Interviewer: The target is a gamma-butyrobetaine hydroxylase-like N-terminal domain-containing protein from Acidobacteriota: MEGTAMDNRQAFEPREIVQEDDANLRITWADGQICRYRAPQLRRMCPCAQCVNEWTGERILRAEAVSDDLTIKDIQLVGRYALSFRWSDGHEAGIYSFRYLRQLCDAGATDEVSEKDGGTDAA

The starting antibody Fv, numbered sequentially along each chain, is: VH: QVQLVQSGAEVKKPGASVKVSCKASGYSFKNYPLNWVRQAPGQGLEWMGWILAFNGETNYAQKVQGRVTMTADTSTSTAYMDLRSLRSDDTAVYYCARLGYPSGGSSLDVWGQGTTVTVSS VL: DIVMTQTPLSLSVTPGQPASISCKSSQSVRIEGLSPQLYWYLQKPGQPPQLLIYKASNRASGVPDRFSGSGSGTDFTLKISRVEAEDVGIYYCMQGYDFPYTFGQGTKVEIK

Backbone model:
């Protein structure tokens, strides 16, 4: 009954978005996948023009410039398109599309393999 | 201080086009969506769409889809709304408004002064 | 499109008395775990709209505490505990949940 096309759209449609604590975000997608994101990792992957060169696609933001103790101060929904965040370092530019957030989850943070391992639980 | 300053009033005939400008200052123009909202005389507010200057991404209301183009010039921090094939019911005050995030969510927290566009035969 | 319905469309209030404005959405404007995407604006005569309330219940900077917002799901309310002369204008609710963003019809508040 439900085809592959429905599953693909559901992979980018959030059903639930919960900040579990100061540094951890959980998104449950409509396809049932659960993704967990650590604040420092999300911040390092900020897609804004201050953090990514819009012309070359190269990341301007150095990973070491983001504290491992970074927290999320606020989470905002931007239509049914994206999330934005206010971070404890004062940065607030950046629109993380739901497609981008799902892509981050599916790829795992290649530099953060341990967080991907922790993200496998349905907890 | 965050400020949005719009171009002056326009008088147009049906079938013409209008291009309204919105110059931003006091914030990172490139990183924050800019919205366009219009208000016909004596009527309520109607969202027309938004643009993210960083990558040129737009979302248009279906009512104006096909007739509107929103653009941004990041070197001058100026957004533009071009509305084509004008009709008398396009007579309105056109506002630009900044998306007020992250703490404001999808709110429109700073508005331009408005640009009156009059379409008359 | 999500339809936003305001009631009443017009309200005449004695200074110092409370006022209440209802806004109903045709569908939920909330993803579980996040605040409702419901916003209130005041448009004073001859001015652009100004933000009053964001995410249903938060006052924007500089907005007096006599303004409060509440509600969940599809039913939202703006309350003014004591209406003052400077509160005259048209109040709009807006959903910021899904494109196109949509506004209620407006509620004109006057002093009698």
């Amino acid at each position: 009954m439900e085809g592959t096309a429905m599953d693909n759209r559901q992979a980018f449609e959030p059903r639930e978005i919960v900040q579990e604590d100061d540094a951890n975000l959980r998104i449950t997608w409509a396809d049932g996948q659960i993704c967990r994101y650590r604040a420092p990792q999300l911040r390092r992957m900020c897609p804004c023009a201050q953090c990514v060169n819009e012309w070359t696609g190269e990341r301007i933001l150095r990973a070491e410039a983001v504290s491992d103790d970074l927290t999320i101060k606020d989470i905002q929904l931007v239509g049914r398109y994206a999330l934005s965040f206010r971070w404890s370092d004062g940065h607030e530019a950046g629109i993380y599309s739901f497609r981008y957030l799902r892509q981050l989850c599916d790829a795992g943070a290649t530099d953060e393999v341990s967080e991907k391992d922790g993200g496998t639980d349905a907890a | 201080q965050v400020q949005l300053v719009q171009s002056g009033a326009e008088v147009k005939k049906p079938g013409a086009s209008v291009k309204v400008s919105c110059k931003a200052s006091g914030y990172s123009f490139k990183n924050y969506p800019l919205n366009w909202v219009r208000q016909a005389p004596g009527q309520g507010l109607e969202w027309m769409g938004w643009i993210l200057a960083f990558n040129g991404e737009t979302n248009y209301a279906q009512k104006v889809q096909g007739r509107v183009t929103m653009t941004a010039d990041t070197s001058t921090s100026t957004a533009y709304m071009d509305l084509r094939s004008l009709r008398s019911d396009d007579t309105a005050v056109y506002y630009c408004a900044r998306l007020g995030y992250p703490s404001g969510g999808s709110s429109l927290d700073v508005w331009g002064q408005g640009t009156t566009v009059t379409v008359s035969s | 499109d999500i339809v936003m319905t305001q009631t009443p469309l017009s309200l005449s209030v004695t200074p110092g008395q409370p006022a209440s404005i209802s806004c109903k959405s045709s569908q939920s404007v909330r993803i579980e775990g996040l605040s409702p995407q419901l916003y209130w604006y005041l448009q004073k005569p001859g001015q652009p709209p100004q933000l009053l309330i964001y995410k249903a219940s938060n006052r924007a900077s500089g907005v007096p505490d006599r303004f409060s917002g509440s509600g969940s799901g599809t039913d939202f309310t703006l309350k003014i505990s004591r209406v003052e002369a400077e509160d005259v204008g048209i109040y709009y609710c807006m959903q910021g949940y899904d494109f196109p963003y949509t506004f209620g019809q407006g509620t004109k508040v006057e002093i009698k």

Designer: All structures and binding effects here are computed, not measured.

Interviewer: What happens with light-chain L34->A and Y101->T?

Designer: L34 rests against target I75, while Y101 lies on target G79 and hydrogen-bonds to its backbone. Predicted affinity is lower than for the starting design, which remains the parent. No reliable pose emerges; smaller side chains may leave gaps, but neither replacement can be blamed alone.

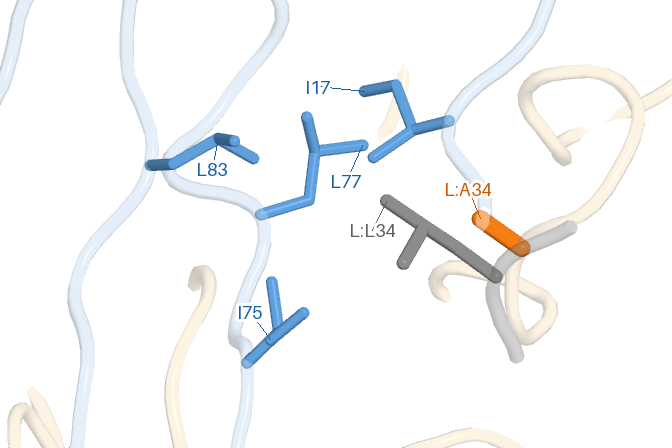
Light-chain L34->A is overlaid on the parent's pose near target I17, I75 and L77, with the old side chain gray, the new orange and target residues blue. In every panel, a dashed line is a polar contact in that particular model; the text goes by what most predictions agree on, which may be fewer bonds.

Interviewer: And light-chain I31->R?

Designer: The isoleucine contacts target I17 and L77. This variant heavily underperforms in silico. Its placement is uncertain, but a long, charged arginine probably suits that hydrophobic patch poorly.

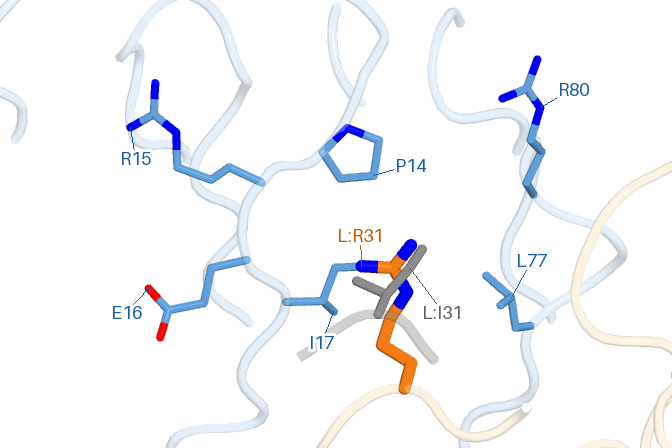
Light-chain I31->R is shown with target E16, I17, L77 and R80.

Interviewer: What about heavy-chain W50->L with light-chain Y97->H?

Designer: W50 meets target Y81; Y97 touches target L77 and hydrogen-bonds to target R80. Predicted affinity is far lower, with no dependable pose. Shrinking both aromatic residues may sacrifice packing, though their effects cannot be separated.

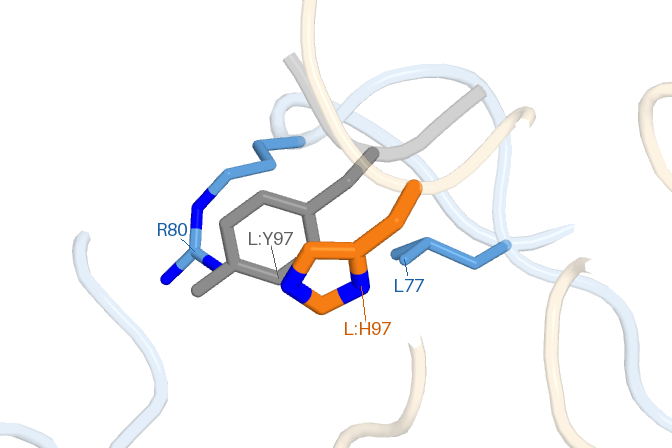
Light-chain Y97->H appears beside target L77 and R80.

Interviewer: How do heavy-chain P33->N and light-chain I31->Y fare?

Designer: P33 sits against target I95, and I31 against target I17 and L77. The pair underperforms by a wide margin in silico, and its geometry is unresolved. Polar asparagine beside a hydrocarbon side chain, an oversized tyrosine, or both could be responsible.

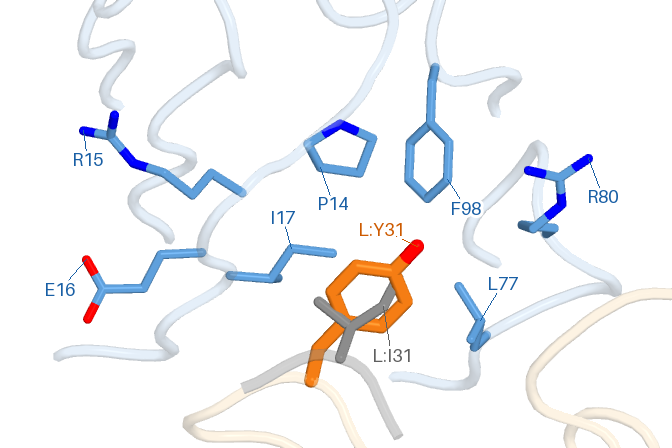
Light-chain I31->Y is drawn with target I17, L77, R80 and F98.

Interviewer: And heavy-chain Y32->I with F54->I?

Designer: Y32 has no consistent partner, whereas F54 covers target A49 and E54. Predicted affinity is lower. Without a trustworthy pose, losing the flat ring against that target loop is only a possible cause.

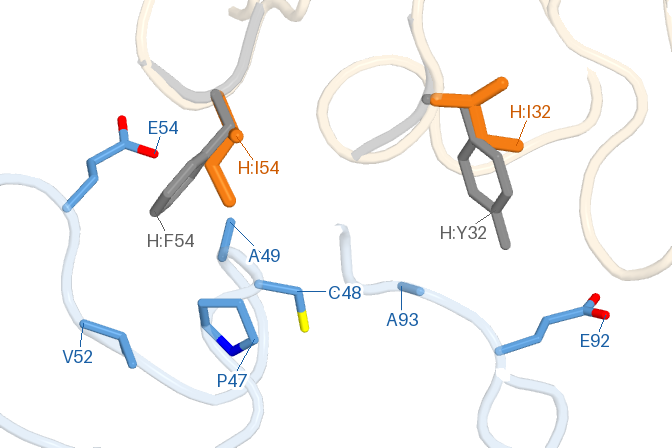
Heavy-chain Y32->I and F54->I are overlaid on the parent's pose near target A49, E54 and E92.

Interviewer: What does light-chain Y101->R do alone?

Designer: It replaces the tyrosine that touches and hydrogen-bonds to target G79. The variant underperforms in silico and cannot be placed reliably. A charge may be hard to accommodate so close to target V78 and G79.

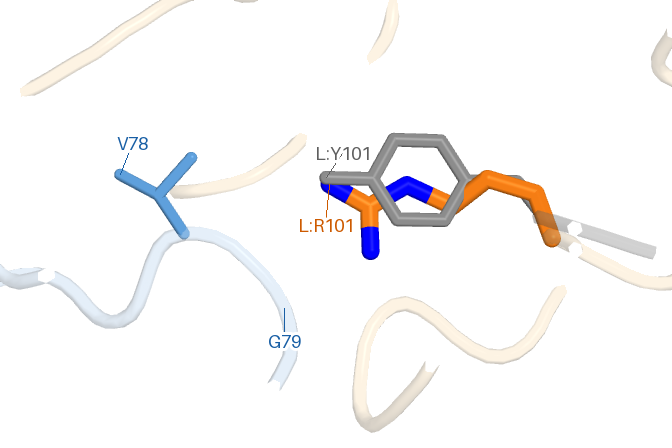
Light-chain Y101->R is shown near target V78 and G79.

Interviewer: What about heavy-chain P102->T?

Designer: This CDR-H3 proline touches target E92, and its backbone hydrogen-bonds to target Q76. Predicted affinity is much higher, and the variant becomes the parent. The threonine itself holds no persistent contact. However, heavy-chain Y32 now touches and hydrogen-bonds to target E92, and heavy-chain Y101 trades target I95 for Q76, while heavy-chain K30 loses its packing against target E54. Removing proline's backbone constraint plausibly lets the loop settle differently.

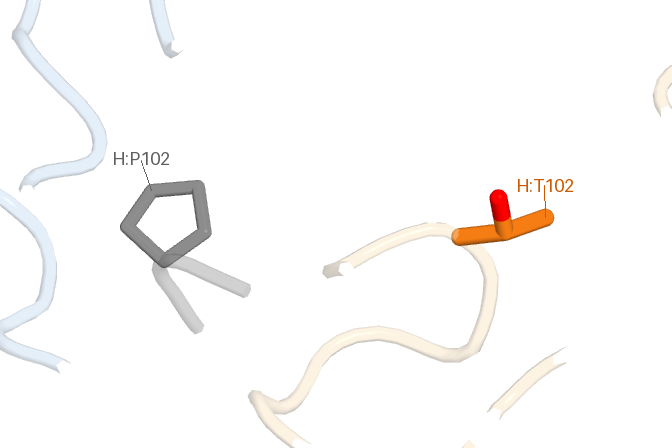
Heavy-chain P102->T is shown with the old binder overlaid on the new pose.

Interviewer: On that parent, how does heavy-chain L52->K do?

Designer: The CDR-H2 leucine lies against target I95. Lysine underperforms in silico, only grazing target Y81 and I95. Light-chain Y97 gains contact with target L77, but packing is lost between heavy-chain E57 and target Y81, and between heavy-chain Y101 and target Q76. This spot seems to prefer a nonpolar side chain.

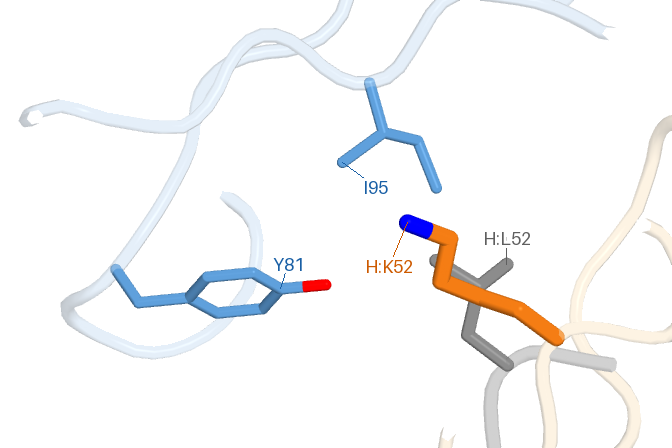
Heavy-chain L52->K appears with target Y81 and I95.

Interviewer: And light-chain R30->V with Y101->M?

Designer: R30 has no lasting contact, while Y101 still engages target G79. Predicted affinity is lower. Neither new residue holds on to the target. Heavy-chain Y32 releases target E92, and heavy-chain Y101 returns from target Q76 to I95. The lost G79 contacts may go uncompensated here, although the valine's role is not isolated.

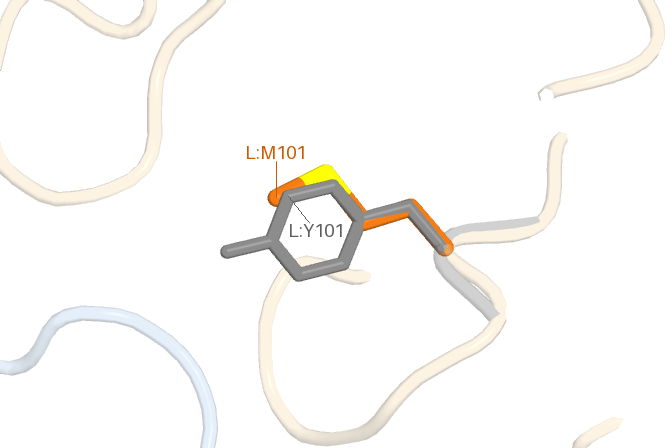
Light-chain Y101->M is shown with the old binder superimposed on the new pose.

Interviewer: What about Y101->I in the heavy chain?

Designer: That CDR-H3 tyrosine spans target D74, Q76, R86 and E92, and hydrogen-bonds to the Q76 backbone. In silico, the variant underperforms. Isoleucine meets target S84 and I95 instead, and light-chain L34 reaches target L77, but heavy-chain Y32 and L52 lose target E92 and I95, respectively. Isoleucine probably lacks the reach and polar tip to stand in for tyrosine.

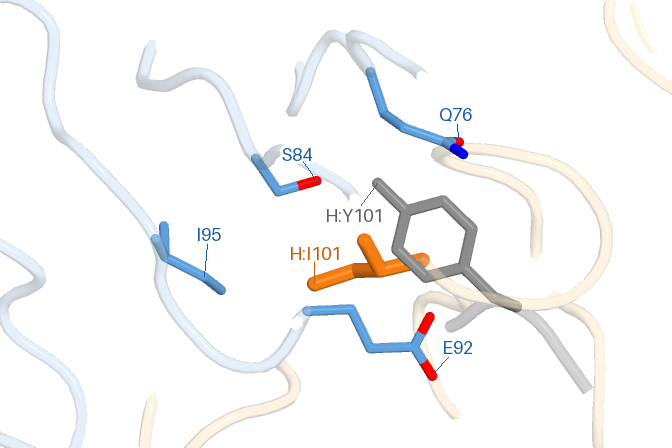
Heavy-chain Y101->I is drawn near target Q76, S84, E92 and I95, with the old binder overlaid on the new pose.

Interviewer: How about heavy-chain N31->Y with light-chain I31->W?

Designer: In this parent, N31 touches target A93, and I31 nestles among target E16, I17, L77 and R80. Predicted affinity is far lower, and no convincing pose results. Tryptophan may be too large, as arginine and tyrosine may be there, but the heavy-chain replacement could contribute.

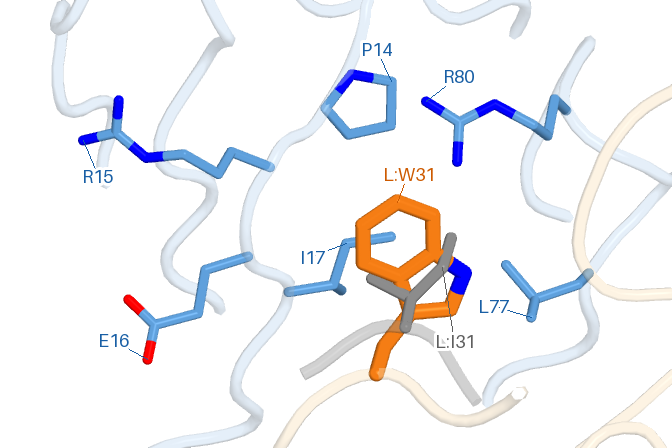
Light-chain I31->W appears among target E16, I17, L77 and R80.

Interviewer: And heavy-chain Y101->N with light-chain E32->W?

Designer: Y101 covers target D74, Q76, R86 and E92. E32 lies against the similarly charged target E16 and shares a backbone hydrogen bond with target I17. The combination underperforms in silico. Tryptophan keeps that bond and touches target E16 and V18; asparagine hydrogen-bonds to target S84 and the E92 backbone. Light-chain L34 gains target L77, while heavy-chain Y32 loses packing against target E92. Losing the tyrosine ring may outweigh any relief of charge repulsion.

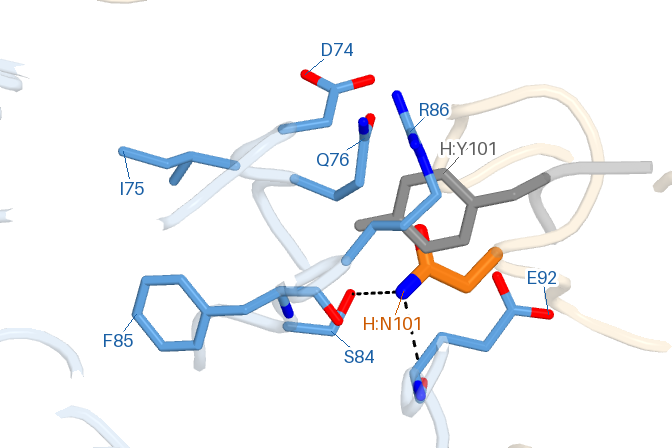
Heavy-chain Y101->N is shown with target D74, Q76, S84, R86 and E92.

Interviewer: What comes of light-chain Y97->L and Y101->L?

Designer: These CDR-L3 tyrosines touch and hydrogen-bond to target R80 and G79, respectively. Predicted affinity is higher, so both replacements join the parent. L97 lies against target R80 with a backbone-to-backbone hydrogen bond, while L101 has no stable contact. Heavy-chain Y101 shifts its packing from target Q76 to V78 and I95, the heavy-chain G105 backbone bonds to target Q76, and heavy-chain Y32 releases target E92. The leucines may let CDR-H3 seat better, but neither earns the credit alone.

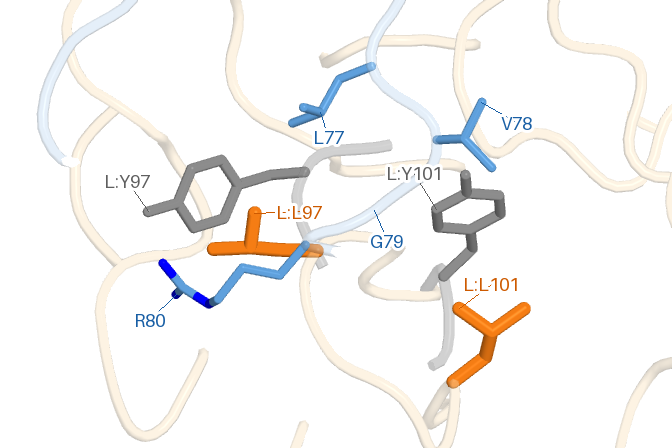
Light-chain Y97->L and Y101->L appear beside target L77, V78, G79 and R80.

Interviewer: What about heavy-chain S106->G with light-chain L101->Y?

Designer: S106 hydrogen-bonds to the target backbone at L77 and G79, and L101 has no regular partner. This variant underperforms the parent in silico. Tyrosine regains its G79 contacts, but glycine merely brushes target Q76. Heavy-chain Y101 trades target V78 for A93, and light-chain K55 forms a salt bridge with target D74. Heavy-chain G105 loses its bond to target Q76, and light-chain L97 its packing against target R80. Those losses may outweigh the gains.

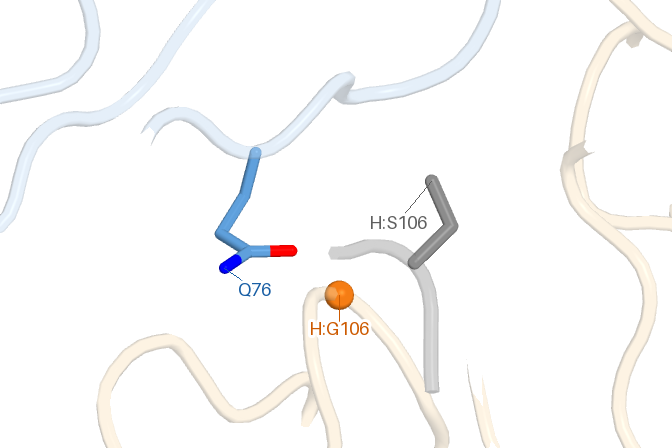
Heavy-chain S106->G is drawn near target Q76, with the old binder overlaid on the new pose.

Interviewer: And heavy-chain P33->L with S106->G?

Designer: P33, in CDR-H1, touches target I95, and S106 bonds to the backbone of target L77 and G79. The variant outperforms the parent in silico, and both replacements stay. Leucine keeps the I95 contact, while glycine only skims target Q76 and L77. Heavy-chain T102 shifts its packing from target E92 to D74, Q76 and F85. Leucine may fill the space better, or glycine may help CDR-H3 adjust. Since glycine also appears in the previous variant, any benefit from it remains uncertain.

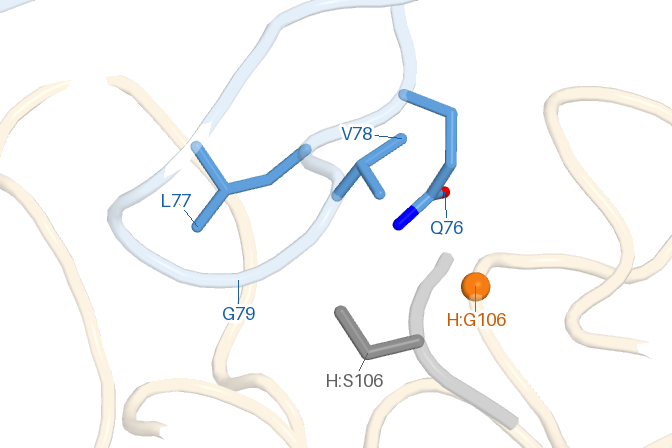
Heavy-chain S106->G is shown with target Q76, L77, V78 and G79.

Interviewer: Which design ranks highest overall?

Designer: That one, with predicted affinity far higher than the starting design's. It carries heavy-chain P33->L, P102->T and S106->G, plus light-chain Y97->L and Y101->L: VH: QVQLVQSGAEVKKPGASVKVSCKASGYSFKNYLLNWVRQAPGQGLEWMGWILAFNGETNYAQKVQGRVTMTADTSTSTAYMDLRSLRSDDTAVYYCARLGYTSGGGSLDVWGQGTTVTVSS VL: DIVMTQTPLSLSVTPGQPASISCKSSQSVRIEGLSPQLYWYLQKPGQPPQLLIYKASNRASGVPDRFSGSGSGTDFTLKISRVEAEDVGIYYCMQGLDFPLTFGQGTKVEIK

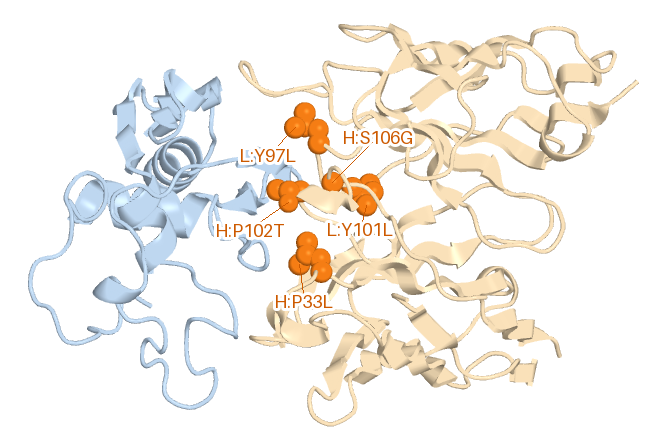
The whole final complex shows the target in pale blue, the binder in pale orange and side chains that differ from the start as orange spheres.

Interviewer: What does this target want from a binder?

Designer: The predictions favor nonpolar side chains of moderate size on its hydrophobic patches: light-chain I31 and L34 against target I17 and L77, and heavy-chain L33 against target I95. They favor tyrosine at heavy-chain 101, which finally covers target V78, S84 and I95, and threonine over proline at heavy-chain 102, the clearest single gain.

Paired replacements also suggest keeping aromatic heavy-chain W50 on target Y81 and heavy-chain F54 on the target loop around A49. Leucines at light-chain 97 and 101 are favored together, with target R80 held by light-chain L97 and a salt bridge from light-chain D98.

The predictions argue against long or bulky residues at light-chain 31, positive charge at heavy-chain 52 or light-chain 101, and shrinking heavy-chain Y101. The hydrogen bonds to target G79 appear expendable when the surrounding loops fit well.